Side Chain Replacements in a Minibinder Against a Bacterial Acetyltransferase

A tyrosine sits on a loop of a bacterial GCN5-related N-acetyltransferase, just past a strand bearing an arginine and a methionine. Together with another loop, which offers glutamates, a histidine and a phenylalanine, it marks the target site for a 75-residue minibinder.

Target sequence: MRYIRLAKTEDTESIVNLYQSLIGTPGCAWSIEYPTIAEVQNDIKNSSLYCMCDDNDNIIAAAAAGSDNELEHLFWNSLMKNPCELARVGVKQSMQNQGLGYVIVDHVIKDVKKRGFDGIRMLVSKSNPSALALYEKLKFHRCGETRMYNIDWFCYEMVL

Starting binder sequence: MRKYSRSSRAYRKAERDYYLELKRFREEGKFKGMSEDEAMDFLAEKREEHLGELGESAEPDEEDKDYLRQLLARL

The predicted pose of the binder on its target:
Amino acid sequence: MRYIRLAKTEDTESIVNLYQSLIGTPGCAWSIEYPTIAEVQNDIKNSSLYCMCDDNDNIIAAAAAGSDNELEHLFWNSLMKNPCELARVGVKQSMQNQGLGYVIVDHVIKDVKKRGFDGIRMLVSKSNPSALALYEKLKFHRCGETRMYNIDWFCYEMVL
Amino acid sequence: MRKYSRSSRAYRKAERDYYLELKRFREEGKFKGMSEDEAMDFLAEKREEHLGELGESAEPDEEDKDYLRQLLARL
């Protein structure tokens, strides 16, 4: 039975390996420069990193969600006093297209609402149609566009 | 050769801080009455302050120009 939990320090290498395994796959905007062990360590330290585990405790998906301020400089439609930034969502490549991205993000949405966040902000690459479809299905609202890191992004938000 | 990564941790933090300061200046009325050329000169000054230690050019790039246009549209 698969389950979702917050990542622990012991999970660091497994999650870094998961993220790195997605570099170069279709739609993935990541590189060796991002995400790195530094992002993973910071996310774990802040209780912001969720992981999905299989029956053998192998990590098959991860998502970061917390009070990071990497997106505060952008132009959001909804006023949020305590926004959550959703980022670094990855599903093991061999297990993609099985609804696992929906499952982990839906869990994160519910948990961050319970933790007191009043909204979620995220960027989705215009070149990642699977991610666009996923977040539309989850009822995120497209609220803008930006070009950052030489990538064209849509901005998505959700009021909680 | 080696691509300068805008996704590196140091670059992302510096760029975010640069744009946040510009957004704060807009809220304080700094850009009111500026020509686009004056605003671009101001951007170049602030870019050097935040990104100069990373070896970046002070000249605003296309991402900075896009950000400025969005910033000014919200005056």

Every structure and every effect on binding here is computed, not measured.

At the start, binder helix 1 runs from target E39 to the loop carrying target H73 and F75, while helix 3 spans that loop and target residues R147 to N150. Each step makes replacements in the binder and is compared with the incumbent, the best design so far.

What happens with S5F/L51Y, which puts aromatic rings in the binder's N-terminal loop and helix 2?

Result: The pair is predicted to diminish binding and is dropped. Binder S5 only grazes target E33, and binder L51 has no lasting contact with the target. The variant cannot be placed reliably, so the contacts do not reveal which replacement is responsible.

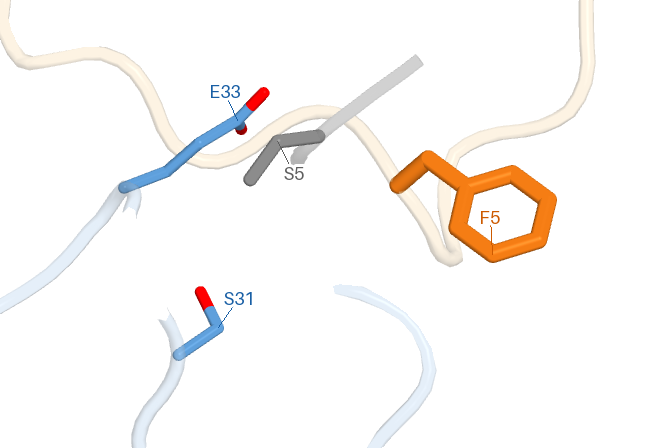
S5F near target S31 and E33, with the old side chain in gray, the new one in orange and target residues in blue. Only one of the repeated predictions is pictured each time, with dashes for its possible hydrogen bonds; the text follows the consensus of the predictions, so the two can differ.

What does E63D do, shortening an acidic side chain in helix 3 by one carbon?

Result: Predicted affinity increases, and E63D is carried forward. Like the glutamate, binder D63 rests against target R147 and M148 and hydrogen bonds to the backbone of Y149 and N150, but it adds a salt bridge to R147. Binder E62 and D66 also gain contact with that arginine. The shorter side chain probably positions its carboxylate better for the positive charge.

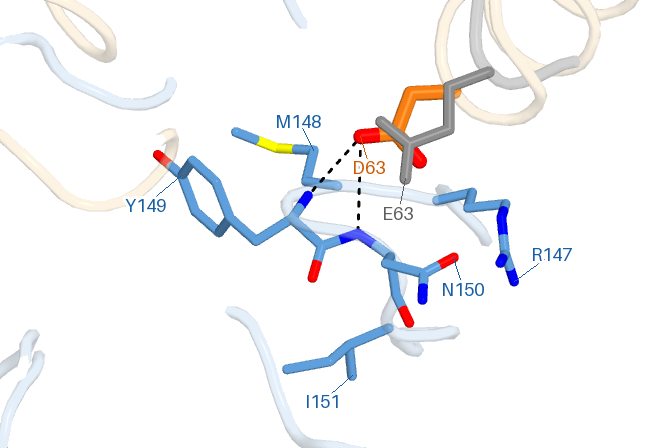
E63D beside target R147, M148, Y149 and N150.

How does S7P fare, with a proline in the N-terminal loop?

Result: It is predicted to boost binding and joins the incumbent. The serine touches target E33, whereas the proline lies against target Y149. The binder shifts, bringing its R2 onto target N150 and giving up the salt bridge from its R12 to target E39. Proline may help by stiffening the loop and offering a nonpolar ring to the tyrosine.

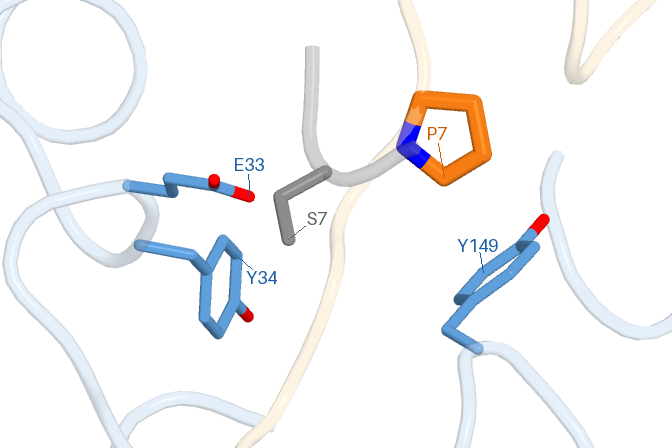
S7P with target E33, Y34 and Y149.

What about L20H, an imidazole in place of a branched hydrocarbon in helix 1?

Result: Predicted affinity decreases sharply, so leucine stays. Both residues touch target E72 and H73, and the contacts alone do not explain the loss. One possibility is that the more polar histidine is costlier to shield from water.

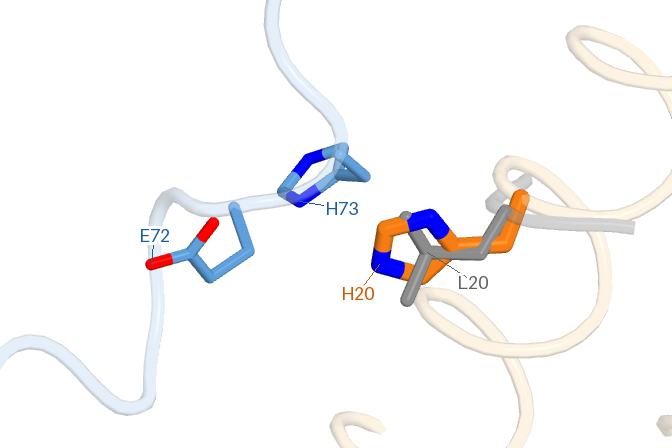
L20H next to target E72 and H73.

Where does Y4N lead, putting a small amide in the N-terminal loop?

Result: The replacement is predicted to be deleterious and is not kept. Binder Y4 nestles among target Y34, Y149, I151 and W153, while its backbone hydrogen bonds to target A29 and S31. Asparagine merely brushes those last two, and binder R2 loses its hold on target N150. The large ring seems to anchor the loop in a hydrophobic pocket that asparagine cannot fill.

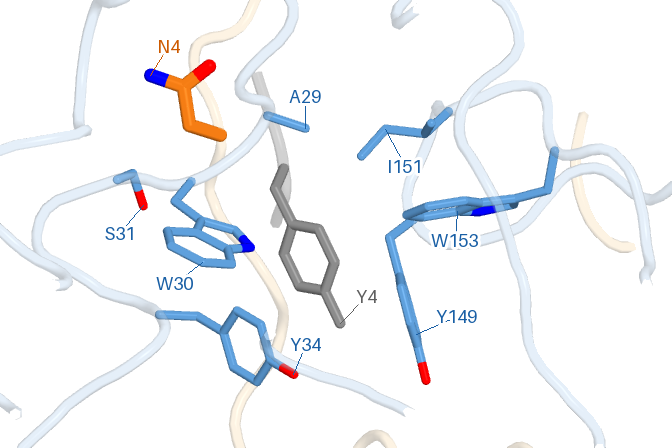
Y4N among target A29, S31, Y34, Y149, I151 and W153.

What follows from D63M, which makes this helix 3 position nonpolar?

Result: Predicted affinity decreases, and aspartate remains. Methionine hardly reaches target R147, losing the salt bridge, the contact with target M148 and the hydrogen bond to the backbone of target Y149. Binder D66 also lets go of R147. Taken together, the three residues tried here suggest that both the carboxylate and its reach matter.

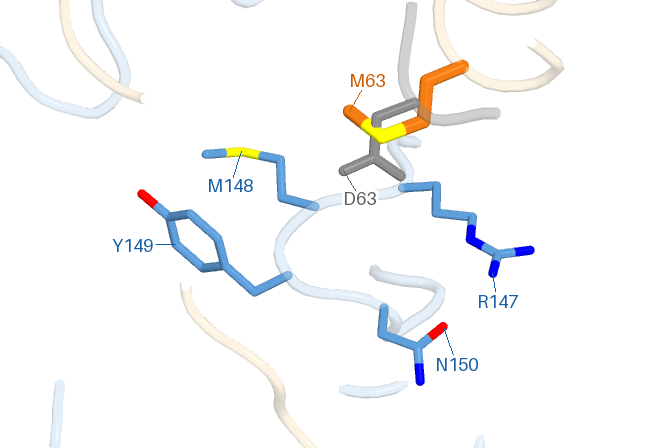
D63M alongside target R147, M148, Y149 and N150.

Now consider R2H/K3T: what is the effect of exchanging two basic residues near the N-terminus?

Result: This step is predicted to diminish binding, and the incumbent stands. Binder R2, although close to the like charge of target R147, forms a salt bridge with target D152, and both binder R2 and K3 hydrogen bond with target N150. Histidine and threonine make only glancing contacts. The lost polar links plausibly account for the decline, but the two replacements cannot be separated.

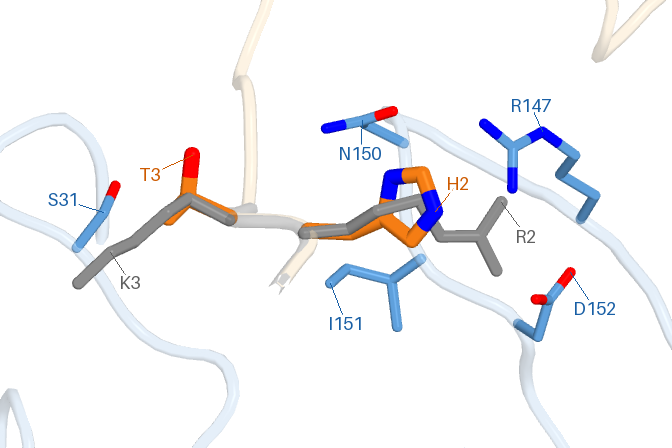
R2H/K3T with target S31, R147, N150, I151 and D152.

How does the design respond to Q70R, a longer, charged side chain in helix 3?

Result: It is predicted to be strongly deleterious and is set aside. Binder Q70 lies against target F75 and T146 and hydrogen bonds to the threonine. With arginine there is no dependable model of the complex. Crowding, or repulsion from nearby target R147, is a possible cause.

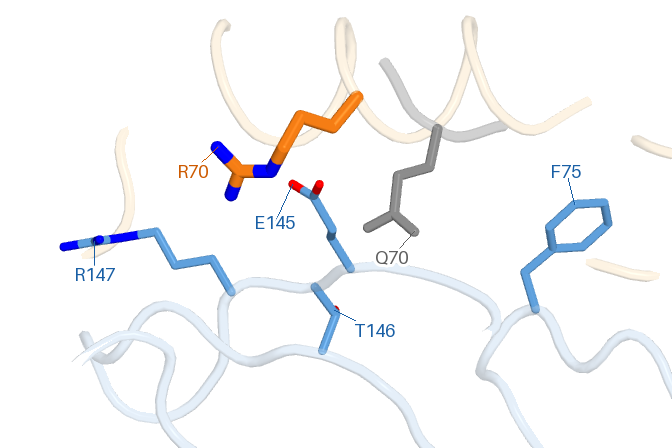
Q70R near target F75, E145, T146 and R147.

What would you expect from R9H/E62W, with one replacement in helix 1 and one in helix 3?

Result: Predicted affinity decreases greatly, and neither is kept. In the incumbent, binder R9 scarcely meets target N42, while binder E62 leans on target R147. The variant's placement is uncertain. Removing an acid beside the arginine may hurt, but this step does not isolate that effect.

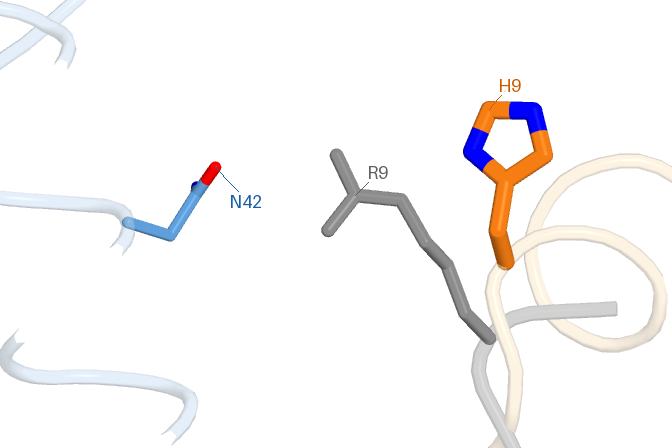
R9H near target N42, with the variant superimposed on the earlier design's pose.

What does P7F bring, with an aromatic ring at this loop position?

Result: It is predicted to diminish binding, so proline stays. Phenylalanine keeps the contact with target Y149 and also reaches target E33 and Y34, yet the binder moves and its R2 leaves target N150. Since proline outranks both serine and phenylalanine, the shape it gives the loop may matter more than the surface a side chain covers.

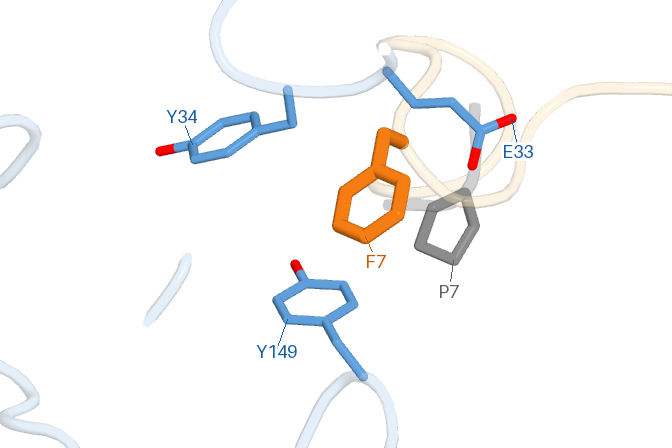
P7F beside target E33, Y34 and Y149.

And S5Y/E15V, which places a tyrosine in the N-terminal loop and a valine in helix 1?

Result: The pair is predicted to be beneficial, and both enter the incumbent. Binder S5 has a main-chain hydrogen bond with target Y149; the tyrosine instead settles against target Y149 and N150. Binder Y4 gains packing against target A29 and loses its bond to S31. Binder E15 skims target Y149, while valine makes no persistent contact. The new aromatic packing is an appealing explanation, though the valine may contribute indirectly. The earlier S5F/L51Y, on a different incumbent, warns that a ring at position 5 is no guarantee.

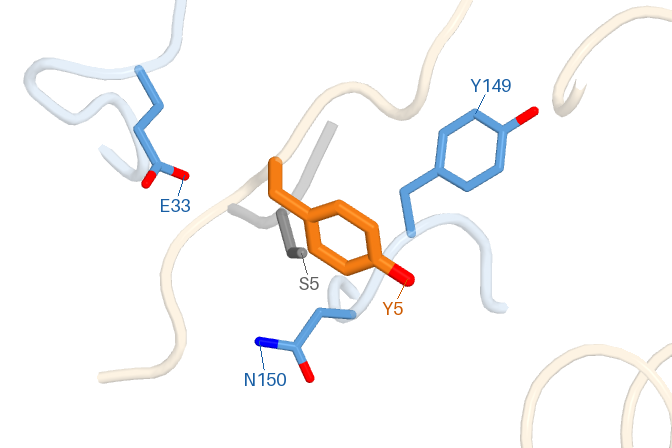
S5Y with target E33, Y149 and N150.

What comes of M1R/K23R, with arginines at the N-terminus and in helix 1?

Result: A large decrease in predicted affinity leaves the incumbent in place. Binder M1 rests on target G27 and C28, where arginine finds no stable partner. Binder R23 keeps the lysine's contacts with target L74 and F75 and adds hydrogen bonds to the backbone of target E72 and H73. However, the pose changes, breaking the links from binder R2 to target D152 and from binder Y4 to the backbone of target A29. Those losses may outweigh the gains, whichever replacement causes them.

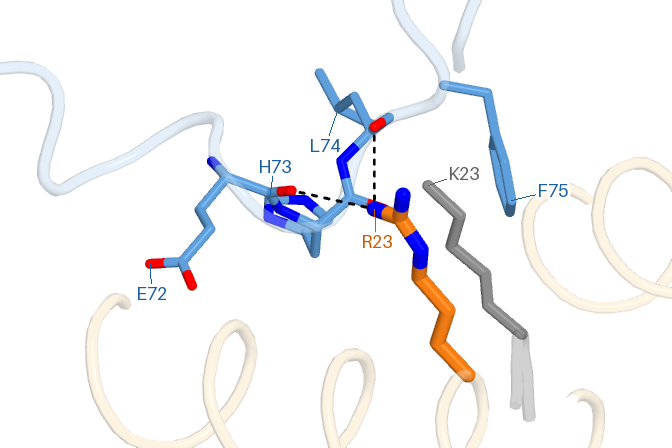
K23R against target E72, H73, L74 and F75.

How does K3R compare, exchanging one basic loop residue for another?

Result: It is predicted to be neutral, and lysine is retained. Arginine gives up the lysine's contacts with target C28 and A29 but preserves the hydrogen bond from its own backbone to target N150, while binder Y4 regains its bond to target S31. These changes may roughly cancel.

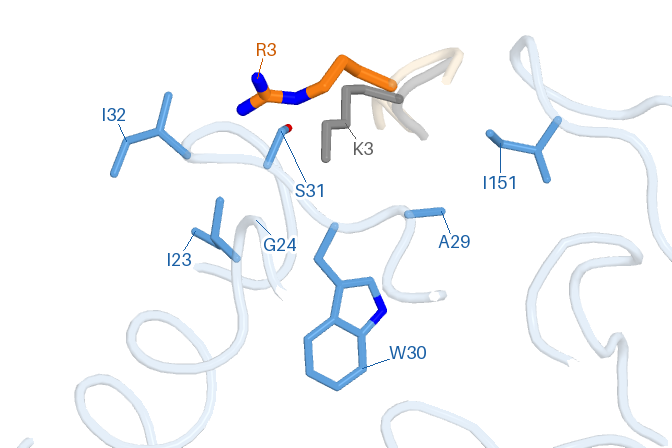
K3R near target G24, A29, W30, S31 and I151.

What is the effect of D66S, which trades an acid for a hydroxyl in helix 3?

Result: Predicted affinity is essentially unchanged, and the incumbent keeps its aspartate. Binder D66 touches target R147 and hydrogen bonds to its backbone. Serine makes only faint contact, and the bond from binder Q70 to target T146 also disappears. These hydrogen bonds apparently contribute little overall.

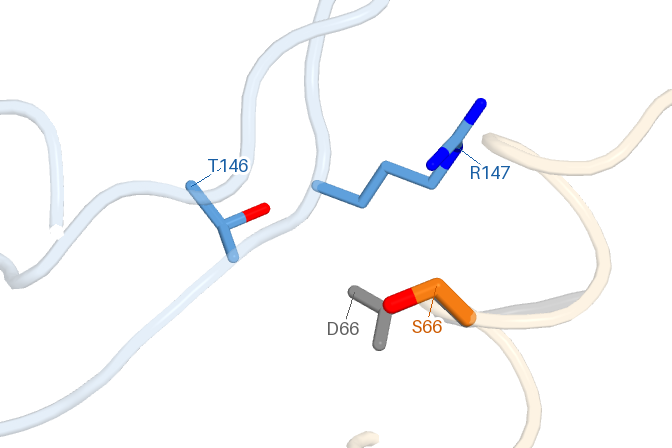
D66S beside target T146 and R147.

What about K23Y/R74I, which removes a positive charge from each of helices 1 and 3?

Result: The pair is predicted to diminish binding severely and is dropped. Both positions still touch target F75, but tyrosine lacks the lysine's hydrogen bond to the backbone of target L74. The binder repositions, and its R2 separates from target N150 and D152. Changes at one edge of the interface thus seem to disturb the other, although neither replacement can be singled out.

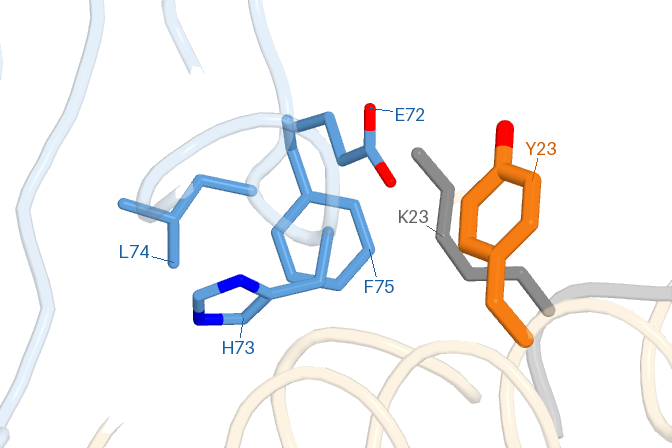
K23Y with target E72, H73, L74 and F75.

Where does Y11Q/L71V lead, with smaller side chains in helices 1 and 3?

Result: It is predicted to be highly deleterious and is not adopted. Binder L71 sits against target F75, which the shorter valine hardly reaches. Glutamine loses the light contact of binder Y11 with target Y149, and binder Y4 comes away from target A29. Looser packing at either replaced position could be responsible.

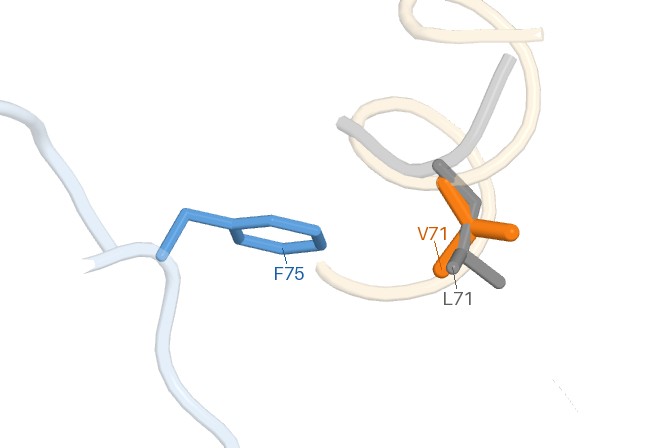
L71V next to target F75.

The best design of the series carries S5Y/S7P/E15V/E63D. Its predicted binding is far stronger than that of the start, and its interface is modelled with confidence.

Final binder sequence: MRKYYRPSRAYRKAVRDYYLELKRFREEGKFKGMSEDEAMDFLAEKREEHLGELGESAEPDEDDKDYLRQLLARL

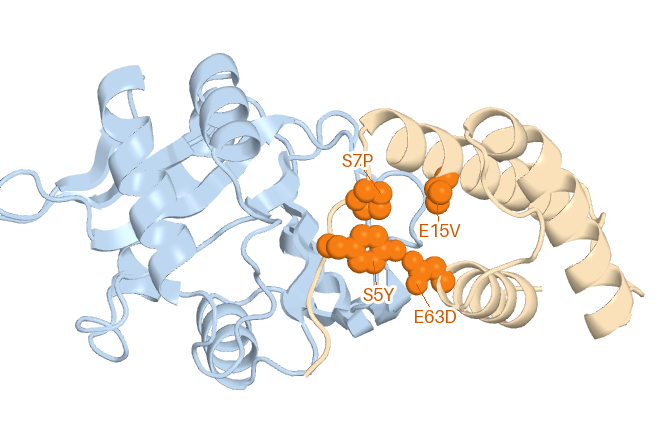
The whole final complex, with the target in pale blue, the binder in pale orange and the side chains that differ from the start as orange spheres.

What, then, does this target want from a binder? Around target Y149, the predictions favor an N-terminal loop with an aromatic anchor at position 4, proline at 7, and tyrosine at 5, the last tested only together with valine at 15. They also favor keeping binder M1, an arginine at 2 that reaches target D152, and either lysine or arginine at 3. Opposite target R147, they prefer aspartate at binder position 63, while position 66 tolerates serine.

Along target E72 to F75, the predictions favor leucine at binder position 20 and glutamine at 70. On the evidence of paired replacements, they also support keeping binder K23, L71 and R74. Binder R12, R16, Y19 and Y67 line the interface too, but are untested.

The predictions argue against a small polar residue at binder position 4, phenylalanine at 7, histidine at 20, methionine at 63 and arginine at 70, and against buying extra local contacts at the cost of the N-terminal loop's hold on the target.